# Shaping a nanobody against a DUF3703 protein

The surface this nanobody covers is mostly helical, mixing hydrophobic side chains with charged ones. It belongs to a DUF3703 domain-containing protein from Sphingomonadaceae. All structures and binding effects here come from computation, not measurement.

Target sequence: MITSTAKPLTRTIVAPLLRDQYRLFRESSRTGDEAAAWRALEWEHILSQPYMGAHLASHWHMFRYAIELGDSREAAGQVVRFLLVPLGSLTGRLPAGNNGRARVSAFDPMPMPEGLAVLIEAARSAAERDA

Starting nanobody: QVQLVESGGGLVRTGGSLRLSCAASGSVFGQAIIKWYRQAPGLQREWIATIISYELIVYASSVEGRFTGSRENEETVYLYLNNLEPEDTAVYYCEVHNYVEGKTYWGQGTQVTVSS

The predicted pose of the binder on its target:
Amino acid sequence: MITSTAKPLTRTIVAPLLRDQYRLFRESSRTGDEAAAWRALEWEHILSQPYMGAHLASHWHMFRYAIELGDSREAAGQVVRFLLVPLGSLTGRLPAGNNGRARVSAFDPMPMPEGLAVLIEAARSAAERDA
Amino acid sequence: QVQLVESGGGLVRTGGSLRLSCAASGSVFGQAIIKWYRQAPGLQREWIATIISYELIVYASSVEGRFTGSRENEETVYLYLNNLEPEDTAVYYCEVHNYVEGKTYWGQGTQVTVSS
């Protein structure tokens, strides 16, 4: 038996988490907390990767925010990332933990942020409770 | 300093309803997992619900179907208590774990008393 690995969260569990990260992004950007805003968008990206529609939306959100900030390098990179999404989905090459930022290779796995790991584990445990 | 304040408790008859709230100074709830607990005097604290996100909430089997949690904004969460029974009598507490800070906060509790 190959060692067990954690299963991906189902869409039913992921969808609320995605909406929560986008809500956090909107509030953080409204108050001018750029670091928190990018963290929320990065976490949205990490969660969205298995779902093509959500993955595309994640890059659209990053693109729009980069435009708001006047960051042309990030904005251009997000266009490239957006166009790469169908390729990643069709090939199944979706690097775990990739934060979606333009200066990170689209193909590099990254360590899961500790706070996001806590959130994912809480959601996984909720999904595994006896119903 | 973050201060958590539970409120909304009181005396209610069997079958009644209450809404508890947990409020904090600052935007601590936006990056947090919130748990509700209750404790009758002299007994162990009982977990009731965990609010993981605005829409993802898990309940203990003892209260599922009767209690509903919600997260309204960055400063307030609620616990709706419906079809209350005398065994629901307890002090109700919220716990907030901010997973970006790695810190946990507690309130002082709010008393719920359900009369026969």

Numbering runs sequentially along each chain, without an antibody scheme. Every swap is made in the binder, on the current lead, meaning the best design so far.

## Design 1: Q31Y

In CDR1, Q31 grazes target L24, A36 and R39. What does Q31Y do to engagement?

Prediction: Probably strengthens it, and this becomes the current lead. Y31 rests against target L24, whose hydrophobic side chain likely suits a ring better than an amide.

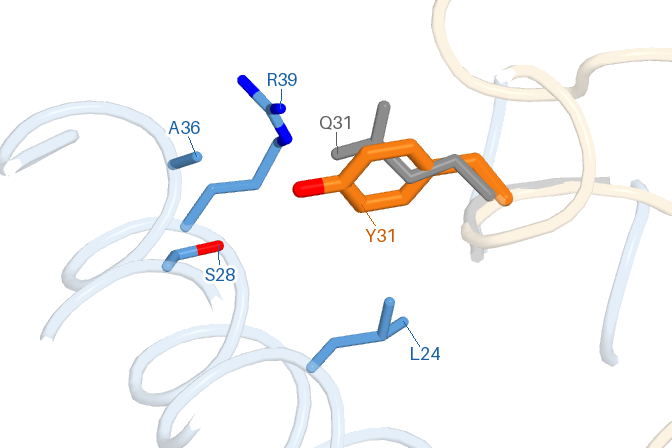
Q31Y near target L24, S28, A36 and R39, with the old side chain gray, the new orange and target residues blue. Each close-up shows one of several predicted models, with close polar atoms joined by dashes; the text counts only contacts that most of the models share.

## Design 2: V100S

In CDR3, V100 leans on target R39. Does V100S leave binding unchanged?

Prediction: No, modelled binding goes down, so valine stays. Serine only brushes R39. Binder Y31 gains target W43, but binder I33 loses target V118 and L119. Valine probably fits better along arginine's hydrocarbon stem.

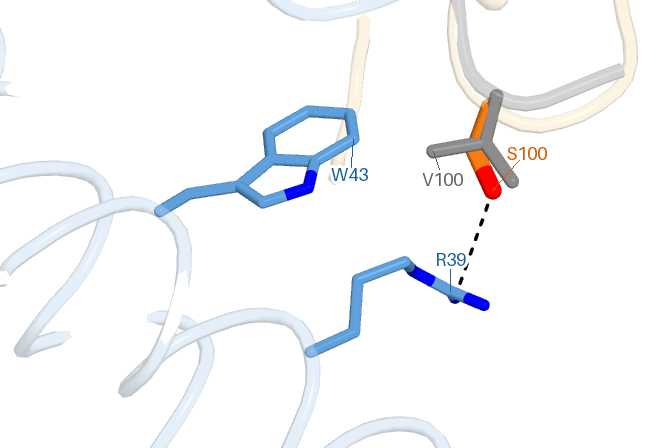
V100S with target R39 and W43.

## Design 3: G30R

In CDR1, G30 scarcely reaches target L24. Would G30R make a stronger or weaker candidate?

Prediction: Stronger, it seems, and the swap is kept. R30 lies against L24, suggesting that its long stem supplies nonpolar contact that glycine cannot.

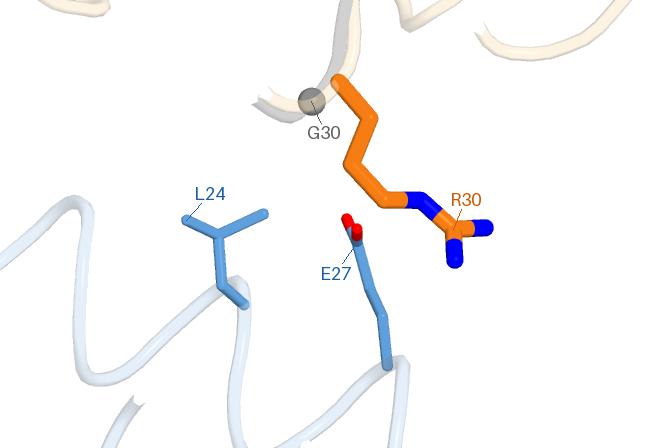
G30R with target L24 and E27.

## Design 4: S53W

In CDR2, S53 lightly touches target P16 and D20. Which way, if any, does S53W move binding?

Prediction: Downward, so serine stays. Tryptophan merely skims target P16, D20 and L119, while binder E55 and L56 lose their packing against target R19 and I13, respectively. Its bulk may displace the loop.

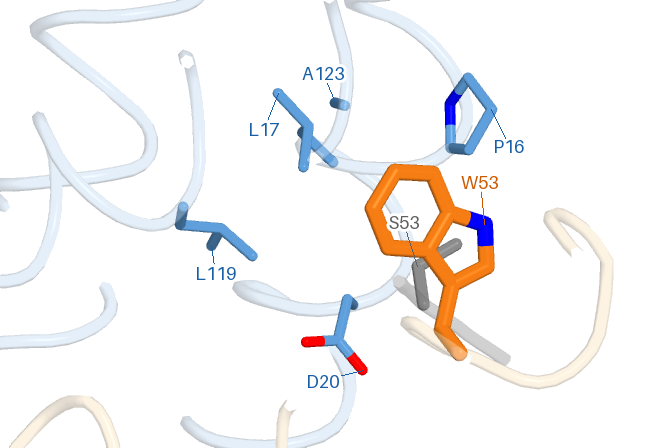
S53W with target P16, L17, D20, L119 and A123.

## Design 5: I52L

In CDR2, I52 sits against target A122. If built, would I52L beat the current lead?

Prediction: Probably not; they would be even, and isoleucine stays. Leucine contacts target A122 and A123, while binder L56 trades A123 for target P16 and L17. Either hydrophobic isomer seems to fit.

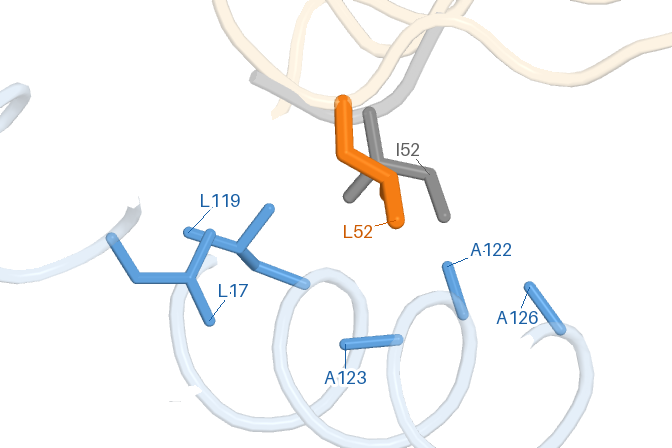
I52L with target L17, L119, A122, A123 and A126.

## Design 6: Y99H

In CDR3, Y99 nestles against target W43, G115 and L119. Would binding suffer with Y99H?

Prediction: Yes, it is expected to, so tyrosine stays. Histidine keeps those partners, adds target V118 and hydrogen-bonds to the G115 backbone. Binder R30 also gains a salt bridge to target D33, and binder V100 reaches W43. These gains do not explain the decline; perhaps the smaller, more polar ring fills the site less well.

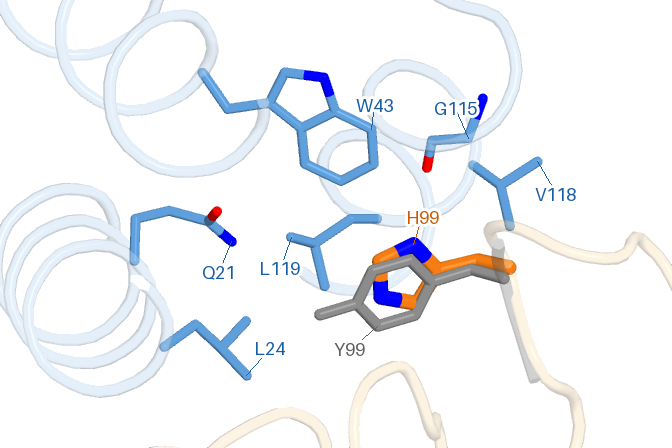
Y99H with target W43, G115, V118 and L119.

## Design 7: I52D

Binder I52 meets the methyl group of target A122. What does I52D mean for engagement?

Prediction: Probably far weaker engagement, and the swap is dropped. No reliable bound arrangement emerges, so the new contacts are unknown. Burying a charge against a nonpolar surface is the likely cost.

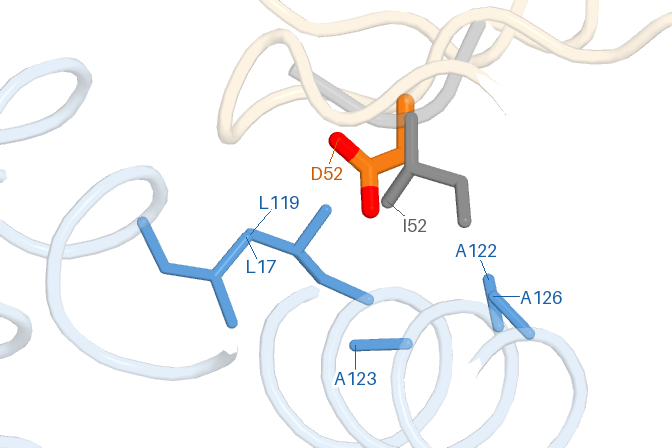
I52D laid onto the earlier design's pose, with target L17, L119, A122, A123 and A126.

## Design 8: Y54L

In CDR2, Y54 brushes target D20 and R23. Does Y54L leave binding as it is?

Prediction: Yes, about the same, so tyrosine stays. Leucine settles against R23, binder R30 hydrogen-bonds to target S28, and binder L56 exchanges target A123 for P16. The aromatic ring appears dispensable.

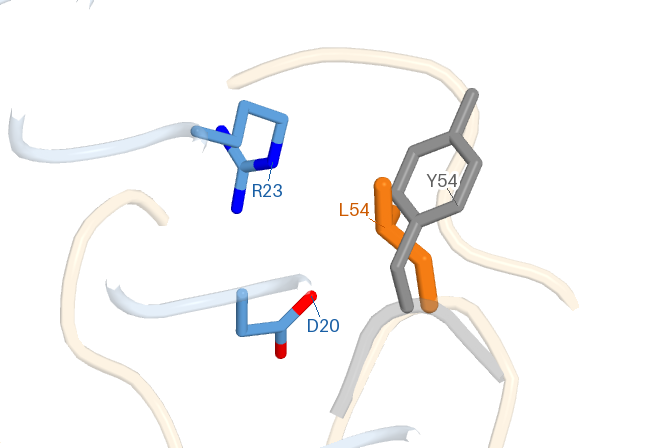
Y54L with target D20 and R23.

## Design 9: L56Y

In CDR2, L56 contacts target I13 and A123. Is L56Y a stronger or weaker candidate?

Prediction: Neither; it seems equivalent, and leucine stays. Tyrosine keeps both partners, adds target P16 and hydrogen-bonds to the backbone of target A127. That bond may only repay the cost of displacing water.

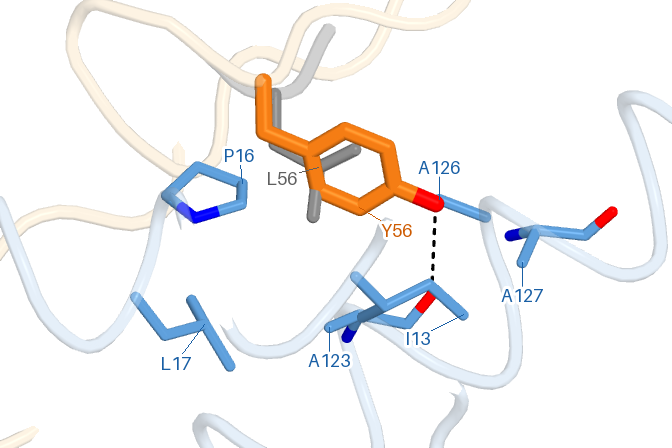
L56Y with target I13, P16, A123 and A127.

## Design 10: S53Y

Binder S53 makes only glancing contact with target P16 and D20. In which direction, if any, does S53Y shift binding?

Prediction: Downward, and the current lead stands. Tyrosine presses against target L17, D20, L24 and L119 and hydrogen-bonds to target Q21, so the contacts alone do not explain the result. As with tryptophan, accommodating a large ring may strain the loop.

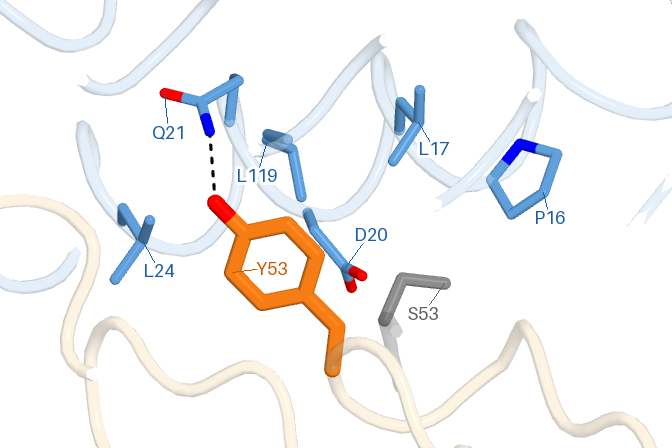
S53Y with target L17, D20, Q21, L24 and L119.

## Design 11: Y31F

In the current lead, Y31 rests on target L24 and hydrogen-bonds to target R39. Would Y31F outperform it?

Prediction: Probably not; it would fall short, so tyrosine stays. Phenylalanine preserves the L24 contact but loses the hydrogen bond. Because only the hydroxyl differs, that bond likely contributes.

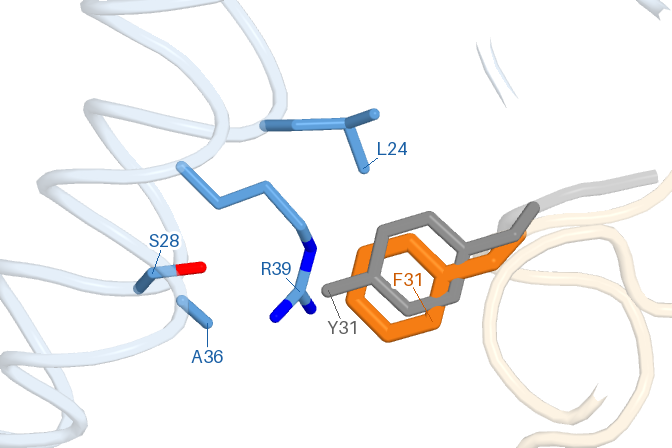
Y31F with target L24, S28, A36 and R39.

## Design 12: Y99R

The ring of binder Y99 lies against target W43, G115 and L119. Would Y99R harm binding?

Prediction: Yes, computed binding suffers greatly, and the swap is discarded. Arginine keeps those neighbours and forms a salt bridge with target D20. That pairing presumably cannot offset putting a flexible, charged group into a largely hydrophobic site.

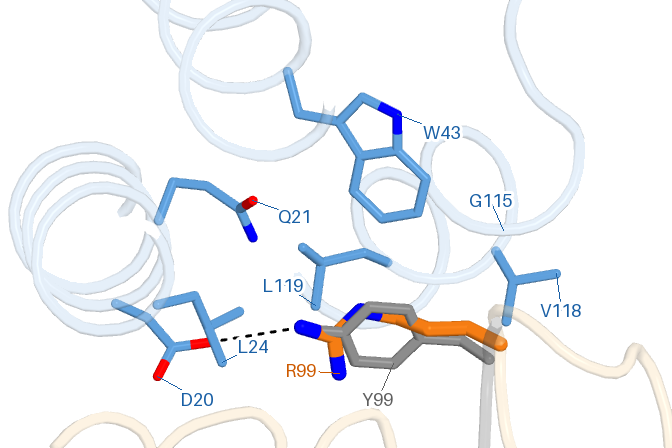
Y99R with target D20, W43, G115 and L119.

## Design 13: Y54N

Binder Y54 only skims target D20 and R23. How does Y54N affect engagement?

Prediction: Probably no change, and the current lead stands. Asparagine holds no lasting contact with the target. Together with Y54L, this suggests that the position contributes little.

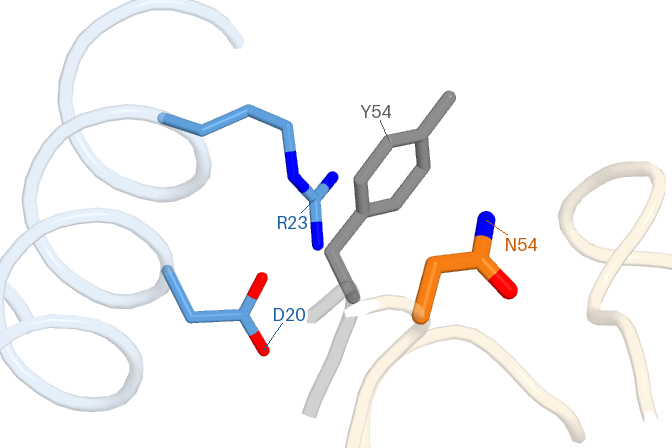
Y54N with target D20 and R23.

## Design 14: S53G

Binder S53 sits just within reach of target P16 and D20. Is binding unchanged by S53G?

Prediction: No, modelled binding goes up, and this becomes the current lead. Glycine only grazes D20, but binder Y99 gains a hydrogen bond to target Q21. Removing the side chain may let the loops seat better, consistent with the setbacks from large rings here.

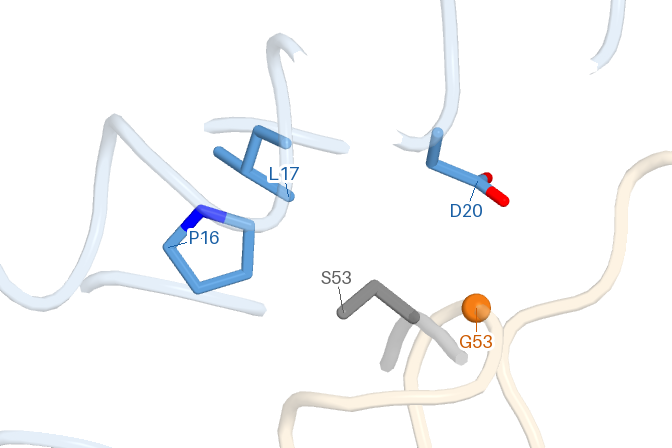
S53G with target P16, L17 and D20.

## Design 15: H97L

In CDR3, H97 has marginal contact with target V118. Does H97L give a stronger or weaker candidate?

Prediction: Neither, it seems, so histidine stays. Leucine likewise only brushes V118, and binder Y99 loses its contact with target G115. Position 97 may be too peripheral for added hydrophobicity to help.

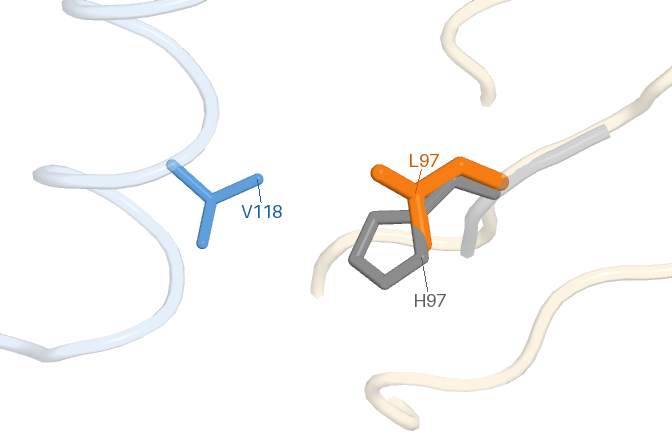
H97L with target V118.

## Design 16: Y59N

In CDR2, Y59 has no persistent target partner. Which way, if any, does Y59N take binding?

Prediction: Neither way, so tyrosine stays. Asparagine grazes target D130, while binder I52 gains target L119 and binder L56 gains target P16 and L17. Position 59 probably lies outside the working interface.

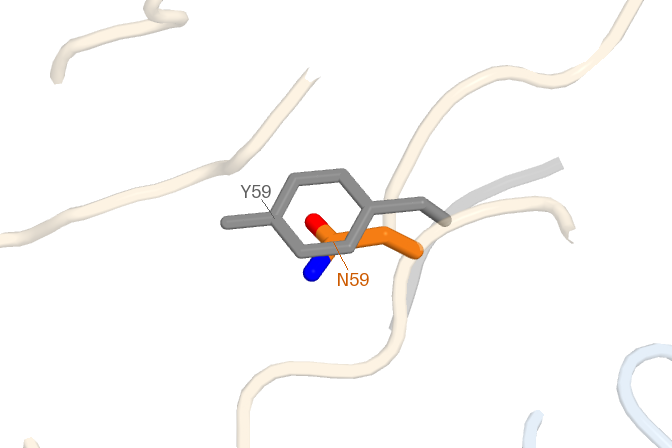
Y59N, with no target residue close enough to draw.

## Design 17: T50M

In CDR2, T50 makes no consistent contact with the target. Would T50M beat the current lead?

Prediction: Probably not; they would be even, and threonine stays. Methionine reaches target A126 and binder E55 gains target P16, but binder Y99 loses its hydrogen bond to target Q21. The gains and loss may cancel.

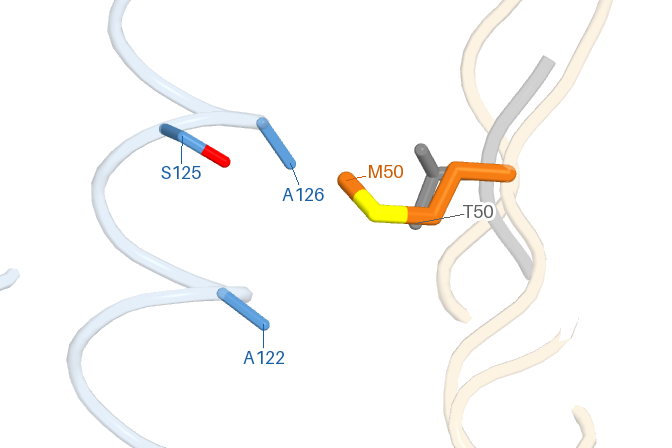
T50M with target A122, S125 and A126.

## Design 18: V100D

Binder V100 lies alongside target R39. If V100D were made, would binding suffer?

Prediction: Yes, it likely would, so valine stays. Aspartate forms a salt bridge with R39 and binder L56 gains target P16, but binder Y99 loses its bond to target Q21. As with serine, giving up nonpolar contact seems costly.

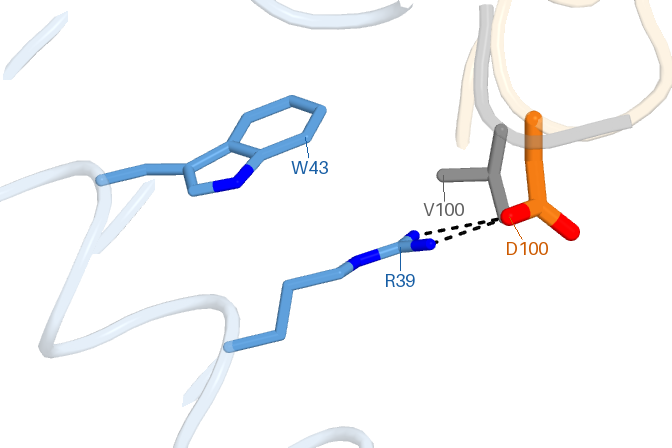
V100D with target R39 and W43.

## What this target wants from a binder

The best design overall is design 14, which carries G30R, Q31Y and S53G and is predicted to bind far better than the starting nanobody.

Final sequence: QVQLVESGGGLVRTGGSLRLSCAASGSVFRYAIIKWYRQAPGLQREWIATIIGYELIVYASSVEGRFTGSRENEETVYLYLNNLEPEDTAVYYCEVHNYVEGKTYWGQGTQVTVSS

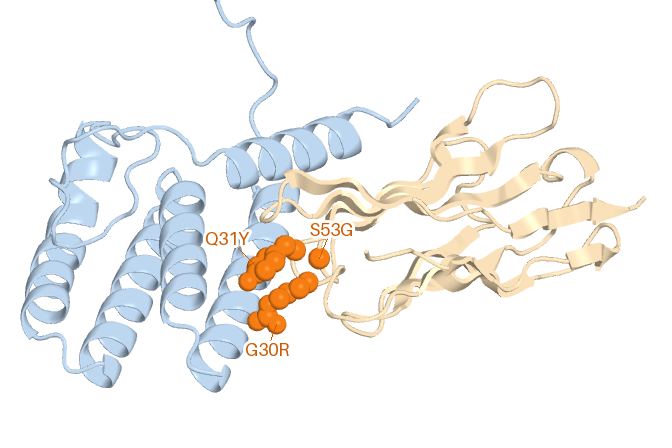
The whole final complex, with the target pale blue, the binder pale orange and side chains that differ from the start as orange spheres.

The predictions favor a hydrophobic core supported by well-placed hydrogen bonds. Binder position 52 needs a nonpolar side chain, isoleucine or leucine, against target A122 and A123. Position 99 prefers tyrosine, which covers target W43, G115 and L119 while bonding to target Q21, and position 100 prefers valine against target R39. Binder I33 also covers target V118, L119 and A122, though no swap tests it.

In CDR1, the predictions favor arginine at 30 and tyrosine at 31. Both rest on target L24 in the final model, and they hydrogen-bond to target S28 and R39, respectively. Binder position 53 does best as glycine, while 50, 54, 56, 59 and 97 tolerate the swaps tried without improving.

The predictions argue against large rings at 53, aspartate at 52, histidine or arginine at 99, small polar residues at 100 and losing the hydroxyl at 31. On this surface, a new salt bridge or extra contacts need not improve predicted binding, especially when they replace a good hydrophobic fit.